Designing a minibinder against Hcp from Pectobacteriaceae

The surface that the binder covered on the target, the Hcp protein from Pectobacteriaceae, consisted of an exposed strand edge rich in phenylalanine, a neighbouring helix and the loops around them. All structures here were computed rather than measured, and every effect on binding was a prediction drawn from the modelled interface.

Target sequence: MASLIYMSVTGSKQGLISSGCSTVASIGNKYQAAHEDEIFIYELTSHIMRAENVVFQPVEIRKPVDKATPLFAQALDDNEKLDCEFKFYRTAPTGNNELYFSLRLRNAIITDLRFFFPNSMTHNGMQPQESVSLKYATIEWEHVAARTSSCLFWQESSY

Starting binder: HSAGYVRLRPSSNTLERFRAWLIAMMEFLEEMIESGEDREEAEEQLAIFRDIYESFLKRNPDLSDSSS

Predicted structure:
Amino acid sequence: MASLIYMSVTGSKQGLISSGCSTVASIGNKYQAAHEDEIFIYELTSHIMRAENVVFQPVEIRKPVDKATPLFAQALDDNEKLDCEFKFYRTAPTGNNELYFSLRLRNAIITDLRFFFPNSMTHNGMQPQESVSLKYATIEWEHVAARTSSCLFWQESSY
Amino acid sequence: HSAGYVRLRPSSNTLERFRAWLIAMMEFLEEMIESGEDREEAEEQLAIFRDIYESFLKRNPDLSDSSS
């Protein structure tokens, strides 16, 4: 069963960007009352690897078009610093959703926005979607149940 | 109704390109409504995009005057 991912975002200039993003007015029928001030995330990828040095890549997320979309365009234009927290939920054996994992990006900036029009050949392709690339200064993650955590700092490999 | 793709990066015209994308999307959704294809979903998305566009122009009043 796939995880549910929600993001809260605070911008250094715009404040709480994720405010109202999971409401009927913002995402329509995907409304979820418990997460009204969070952004629904379809997919998140992060790639950190070791060659001679640690190589970092921006975090890539895919989300619906919502009330945050124009604020992300503004943040891209302004090179605004963002604090992003992603909360991952799984279905417990009791049937309740439980928070089990979190990931936080500190002093992040948006480097790319990509917009996808609906794909009329599938049901899921009928709604506009966007991809956001987040280059961060700090990435932190925690497995909530296991109480394990780690923090890495973005390092440029320039000489 | 084919899937589309638009990419924004920092540039001197980033916000104008975003505005152009919003207009193109609203026009696309209006055409879907008129054709009757996926009308209910298109109407829902159009309302969302209109709210986004209005909010965006309030934050960027200079763009509302761009007409040449």

The 68-residue binder paired its strand with the target's, making backbone hydrogen bonds from G4, V6 and L8 to target F117, F115 and L113. Its first helix laid L15 and F18 against the target helix, and W21 and M25 against the phenylalanines. Its second helix ran past target I27, V65, P70 and P128. A script chose the mutations, and each candidate was built on the running best and compared with it. Below, target residues are labelled as such, and all others belong to the binder.

The first candidate, I52→N, was predicted to be strongly deleterious. I52, in the second helix, had rested on target P70, and with asparagine there the binder could not be placed reliably. A polar amide was probably a poor replacement for a hydrocarbon against the proline ring, at least among these neighbours. The starting design remained the running best.

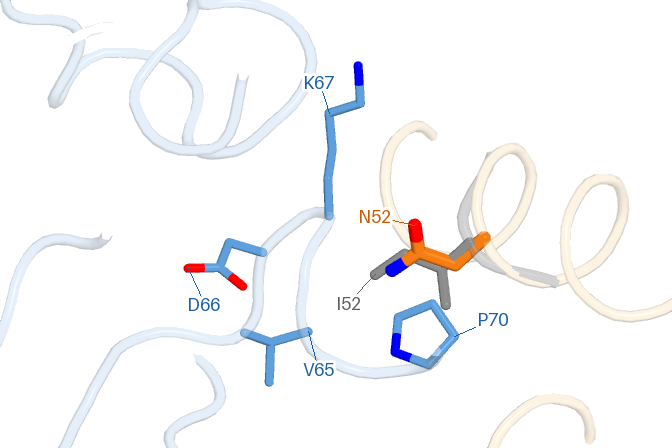
I52→N beside target V65, D66, K67 and P70, with the old side chain gray, the new one orange and target residues blue. In every panel, a dashed line is a polar contact in that particular model; the discussion ignores those that don't recur across predictions.

Q45→N was also predicted to be strongly deleterious and was dropped. Q45 had reached from the second helix to target P128, and the mutant gave no dependable model of the complex. Asparagine keeps the amide but is one methylene shorter, which suggested that reach mattered here.

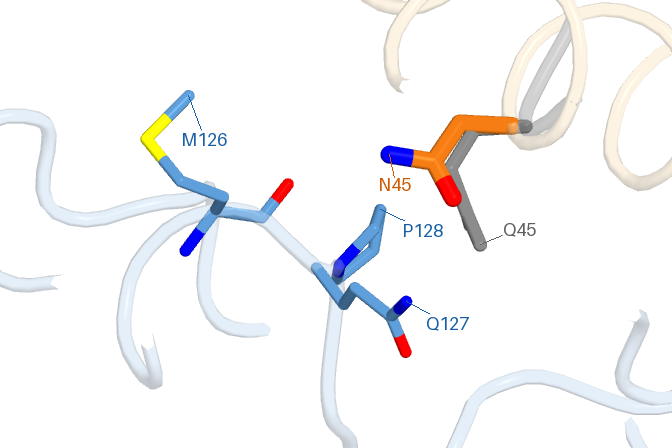
Q45→N near target M126, Q127 and P128.

G4→L, in the strand, was predicted to be beneficial and became the running best. Leucine kept the backbone hydrogen bond to target F117 without adding a steady contact of its own. The first helix's contacts rearranged: F28 and L29 now met target F117, while W21 left it, M25 left target P128 and F28 left target P118. Leucine favors a strand more than flexible glycine does, so it may have steadied the pairing.

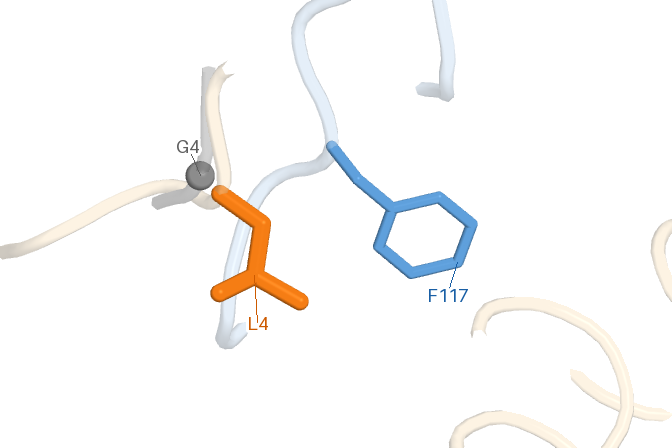
G4→L next to target F117.

For F18→V/M25→W/R59→T, the prediction was strongly deleterious, and the set was discarded. F18 had nestled among target T69, P70, A73 and F115, M25 had touched target F117, and R59 had lain along target L71. No clear binding arrangement emerged afterwards. A cavity at position 18 or crowding at 25 was plausible, but the three effects could not be separated.

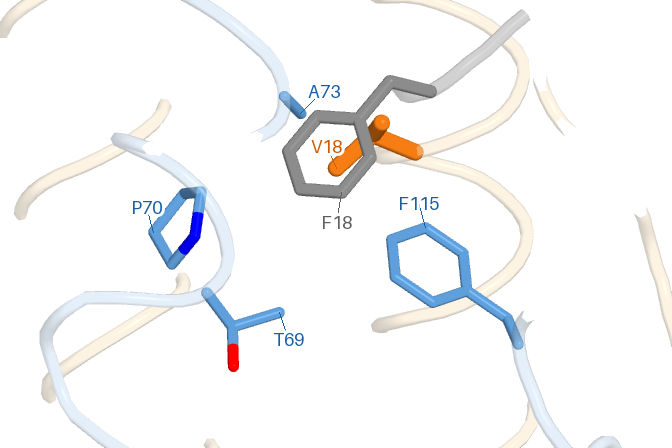
F18→V among target T69, P70, A73 and F115.

L15→A had a large deleterious effect in the prediction and was not kept. L15, in the first helix, had covered target Q74 and D77, and without it the binder's placement became uncertain. A methyl group was probably too small to span that stretch of the target helix.

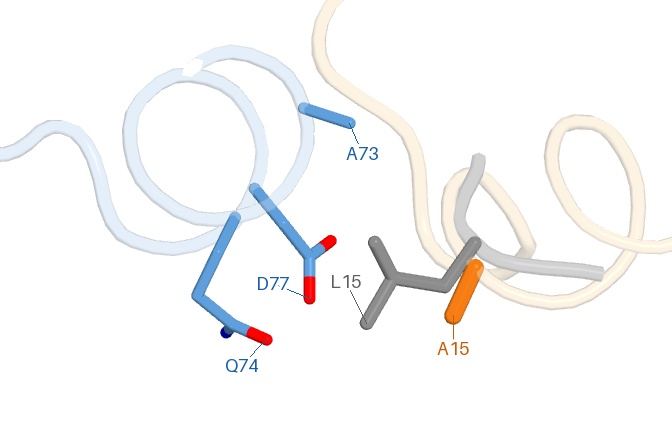
L15→A facing target A73, Q74 and D77.

I52→N/S55→T/F56→L was predicted to be beneficial, and all three mutations were carried forward. N52 stayed against target P70 and added a hydrogen bond to the backbone of target D66. T55 reached the same proline, whereas serine had made no lasting contact, and L56 only grazed it where phenylalanine had sat firmly. Elsewhere, L4 settled onto target F117 and I48 onto target V65, while D38 lost its hold on target M121 and T122. Since I52→N alone had fared badly in the starting design, its effect evidently depended on context. Reshaped neighbours may have let the amide find a partner.

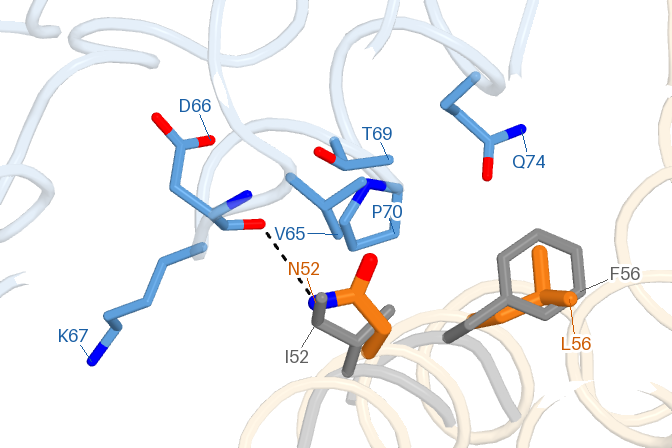
I52→N/F56→L around target D66, P70 and Q74.

L4→M/L15→E/D51→S came out as strongly deleterious in the prediction, leaving the running best unchanged. L4 had engaged target F117 through backbone and side chain, L15 had covered target A73, Q74 and D77, and D51 had only brushed target K67. The new complex was too uncertain to read. Glutamate beside target D77 could have brought charge repulsion, consistent with a need for leucine at 15, although that mutation was not isolated.

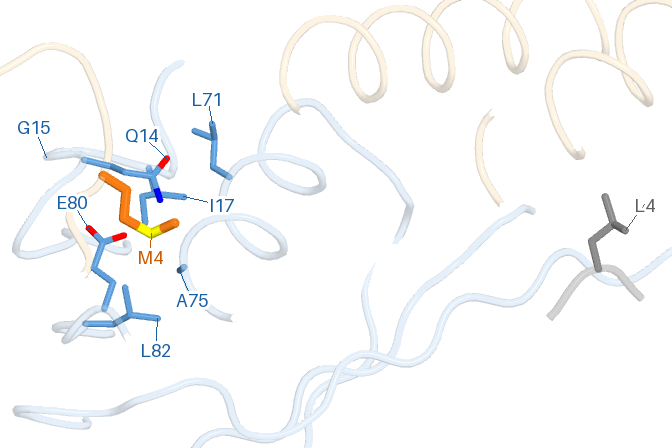
L4→M overlaid on the earlier design's pose, with target Q14, I17, L71 and L82 among the residues drawn.

M25→V, in the first helix, was predicted to be beneficial and was adopted. Valine touched target F117 as methionine had. F28 gained contact with target N119, and D38 recovered hydrogen bonds to the backbone of target M121 and to target T122. The more compact hydrophobic side chain may have let the binder sit better against that loop.

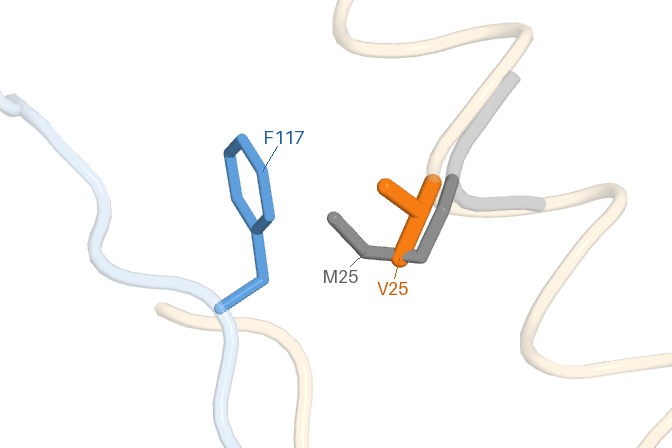
M25→V beside target F117.

H1→D was computed to be strongly deleterious and was set aside. The terminal histidine had only skimmed target N119, and aspartate was similarly loose beside target S120. Yet the binder shifted, separating Y5 from target R114, R9 from target D112 and F28 from target N119. The faint contacts at position 1 did not explain that movement.

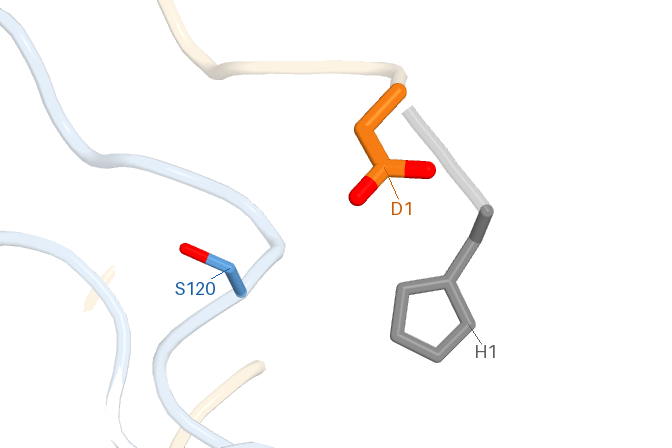
H1→D near target S120, with the old binder overlaid on the new pose.

H1→D/F28→R/E31→R was predicted to be beneficial and became the running best. D1 stayed at the fringe of target N119. In the first helix, R28 kept the contact with target F117 but not with target N119, and position 31 had no steady partner before or after. D38 lost a hydrogen bond to the backbone of target T122. These contacts offered no clear reason for the gain. Arginine can lie against an aromatic ring, and the added positive charge may have offset D1, but no single mutation could be credited.

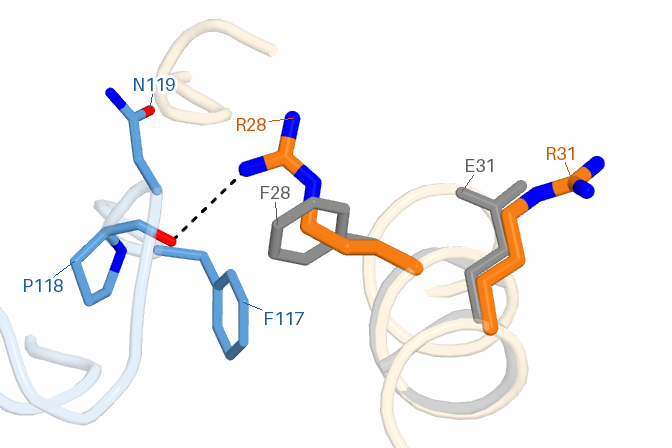
F28→R/E31→R with target F117, P118 and N119.

A3→P was predicted to be neutral and was not retained. Alanine, in the loop before the strand, had touched target F116 and P118, whereas proline touched target F116 and N119. This looked like an even trade.

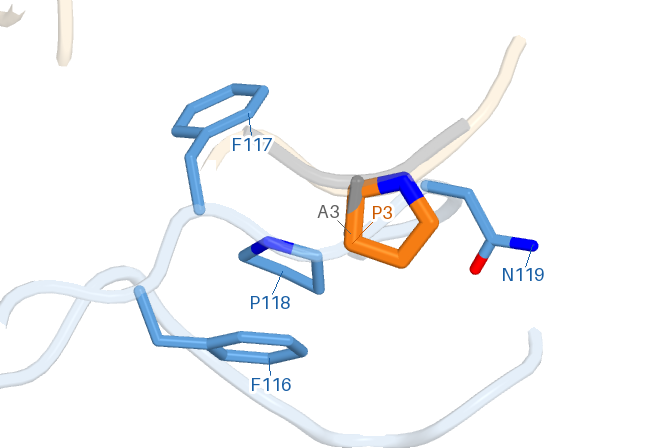
A3→P alongside target F116, F117, P118 and N119.

The prediction for V6→K/L8→Y/D38→L was strongly deleterious, so the running best stood. Both strand positions kept their backbone hydrogen bonds, but K6 lost the side-chain contact with target F115, and Y8 kept that contact while losing the one with target L113. In the loop between the helices, L38 merely leaned on target M121, where aspartate had hydrogen-bonded to that residue's backbone and to target S120. A3 and W21 also left target F116, and T14 left target L76. Backbone pairing was apparently not enough, though the damage could have come from poorer hydrophobic fit, lost loop bonds or both.

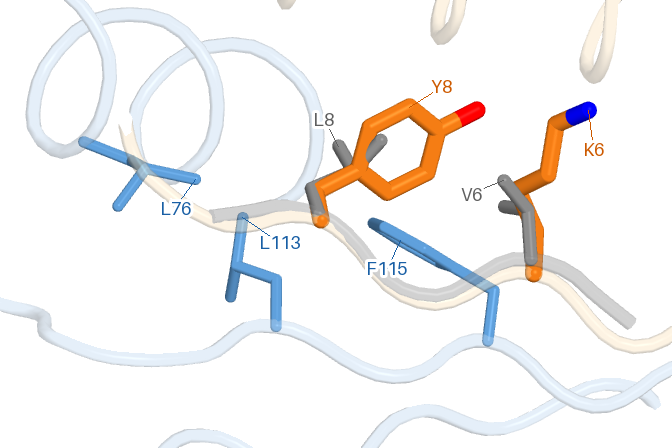
V6→K/L8→Y with target L76, L113 and F115.

S68→N was neutral in the prediction and was left out. Neither residue at the binder's C terminus made a lasting contact with the target.

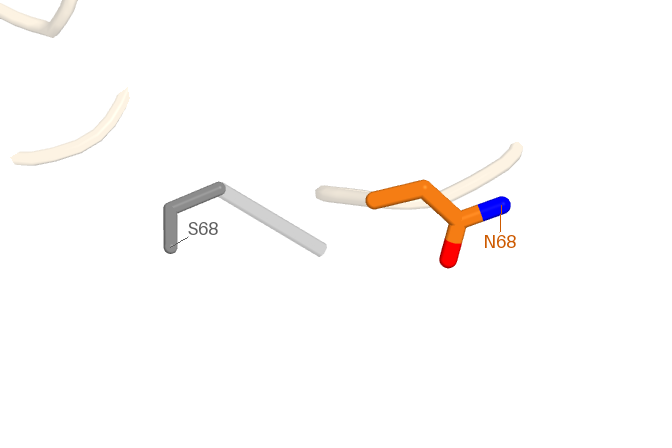
S68→N, with no target residue close enough to be drawn.

E44→M, in the second helix, was likewise predicted to be neutral and was not kept. Glutamate had touched target G28 and hydrogen-bonded to the backbone of target N29, while methionine lay against both. The extra packing may have made up for the missing bond.

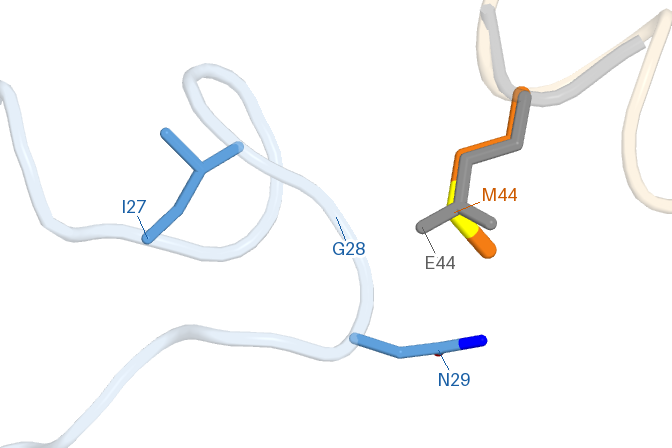
E44→M beside target I27, G28 and N29.

S2→N/N52→L/D65→S had a neutral predicted effect, and the running best stayed in place. Position 2 remained barely within reach of target N119, and position 65 still had no steady contact. L52 kept target P70 but gave up the hydrogen bond to target D66, which suggested that this bond was dispensable when a hydrophobic side chain filled the site.

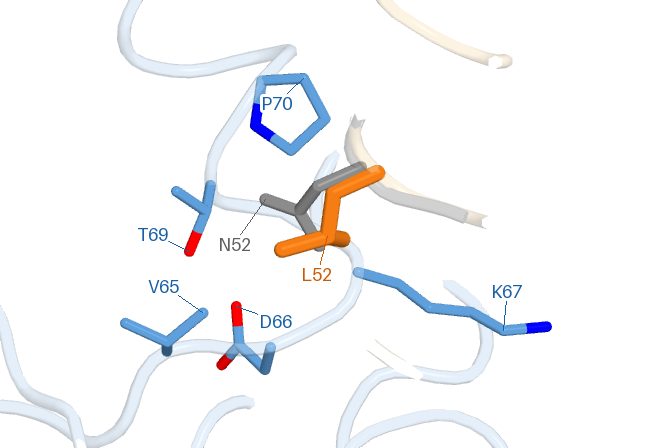
N52→L near target V65, D66, T69 and P70.

A3→Y was predicted to be neutral and was not taken forward. Tyrosine met target F116 and P118 just as alanine had, so the site seemed to have room for a ring without rewarding it.

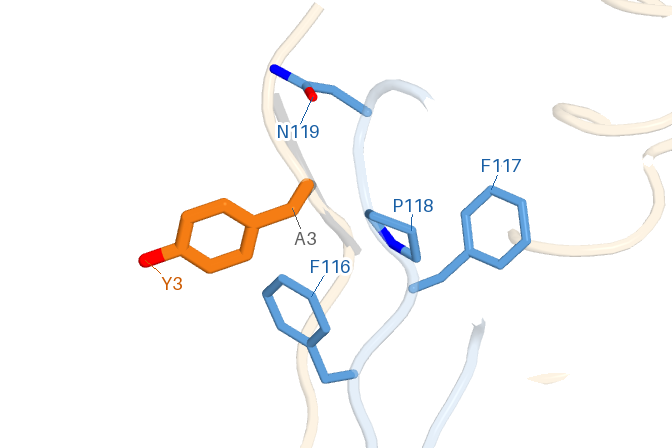
A3→Y with target F116, F117, P118 and N119.

R28→Y/L29→F/R59→N was predicted to be strongly deleterious and was rejected. Both new rings touched target F117, as their predecessors had, and F29 also reached target P128. N59 only brushed target L71 and Q74, where arginine had lain along the leucine. Y5 gained target F116, but A3 and W21 lost it, and A3 also left target P118. Aromatic crowding or the shorter side chain at 59 could have been responsible.

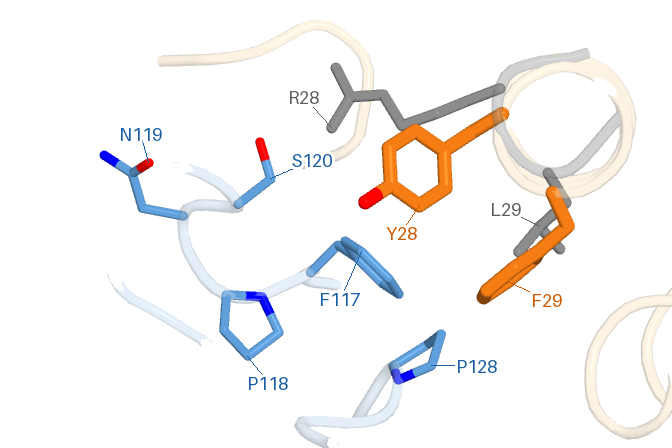
R28→Y/L29→F around target F117, P118, N119 and P128.

The best design overall came from the tenth candidate and carried H1→D/G4→L/M25→V/F28→R/E31→R/I52→N/S55→T/F56→L. Together, these mutations were predicted to be strongly beneficial relative to the start, and the interface was modelled with confidence.

Final binder: DSALYVRLRPSSNTLERFRAWLIAVMERLERMIESGEDREEAEEQLAIFRDNYETLLKRNPDLSDSSS

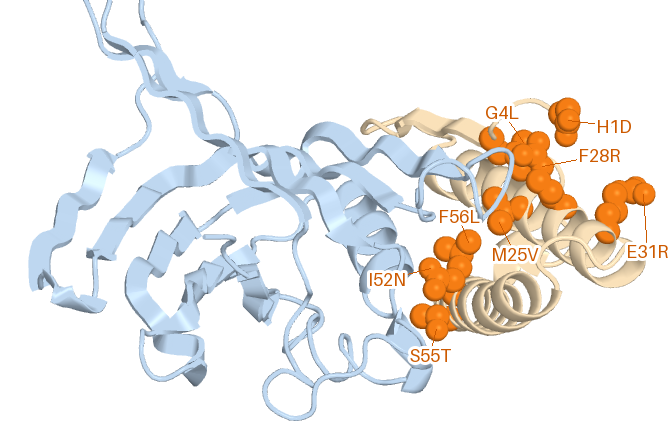
The whole final complex, with the target pale blue, the binder pale orange and side chains that differ from the start as orange spheres.

For this target, the predictions favored a binder strand paired with target L113, F115 and F117, with leucine rather than glycine at 4 and aliphatic residues at 6 and 8. Against the target helix they favored keeping L15 and probably the aromatic F18. Around target F117 they favored compact valine at 25, accompanied in the best design by R28 and L29. Near the target loops they favored the full length of Q45 and, less certainly, a hydrogen-bond acceptor at 38. At target P70, N52 worked together with T55 and L56, and leucine at 52 also appeared acceptable, while positions 3, 44 and 68 tolerated the changes tried. The predictions argued against shortening 15 or 45 and against introducing N52 or D1 without their accompanying mutations. On the weaker evidence of combined mutations, they also discouraged charge at 6 or 15, bulky rings at 8, 25 or 29, and a short side chain at 59.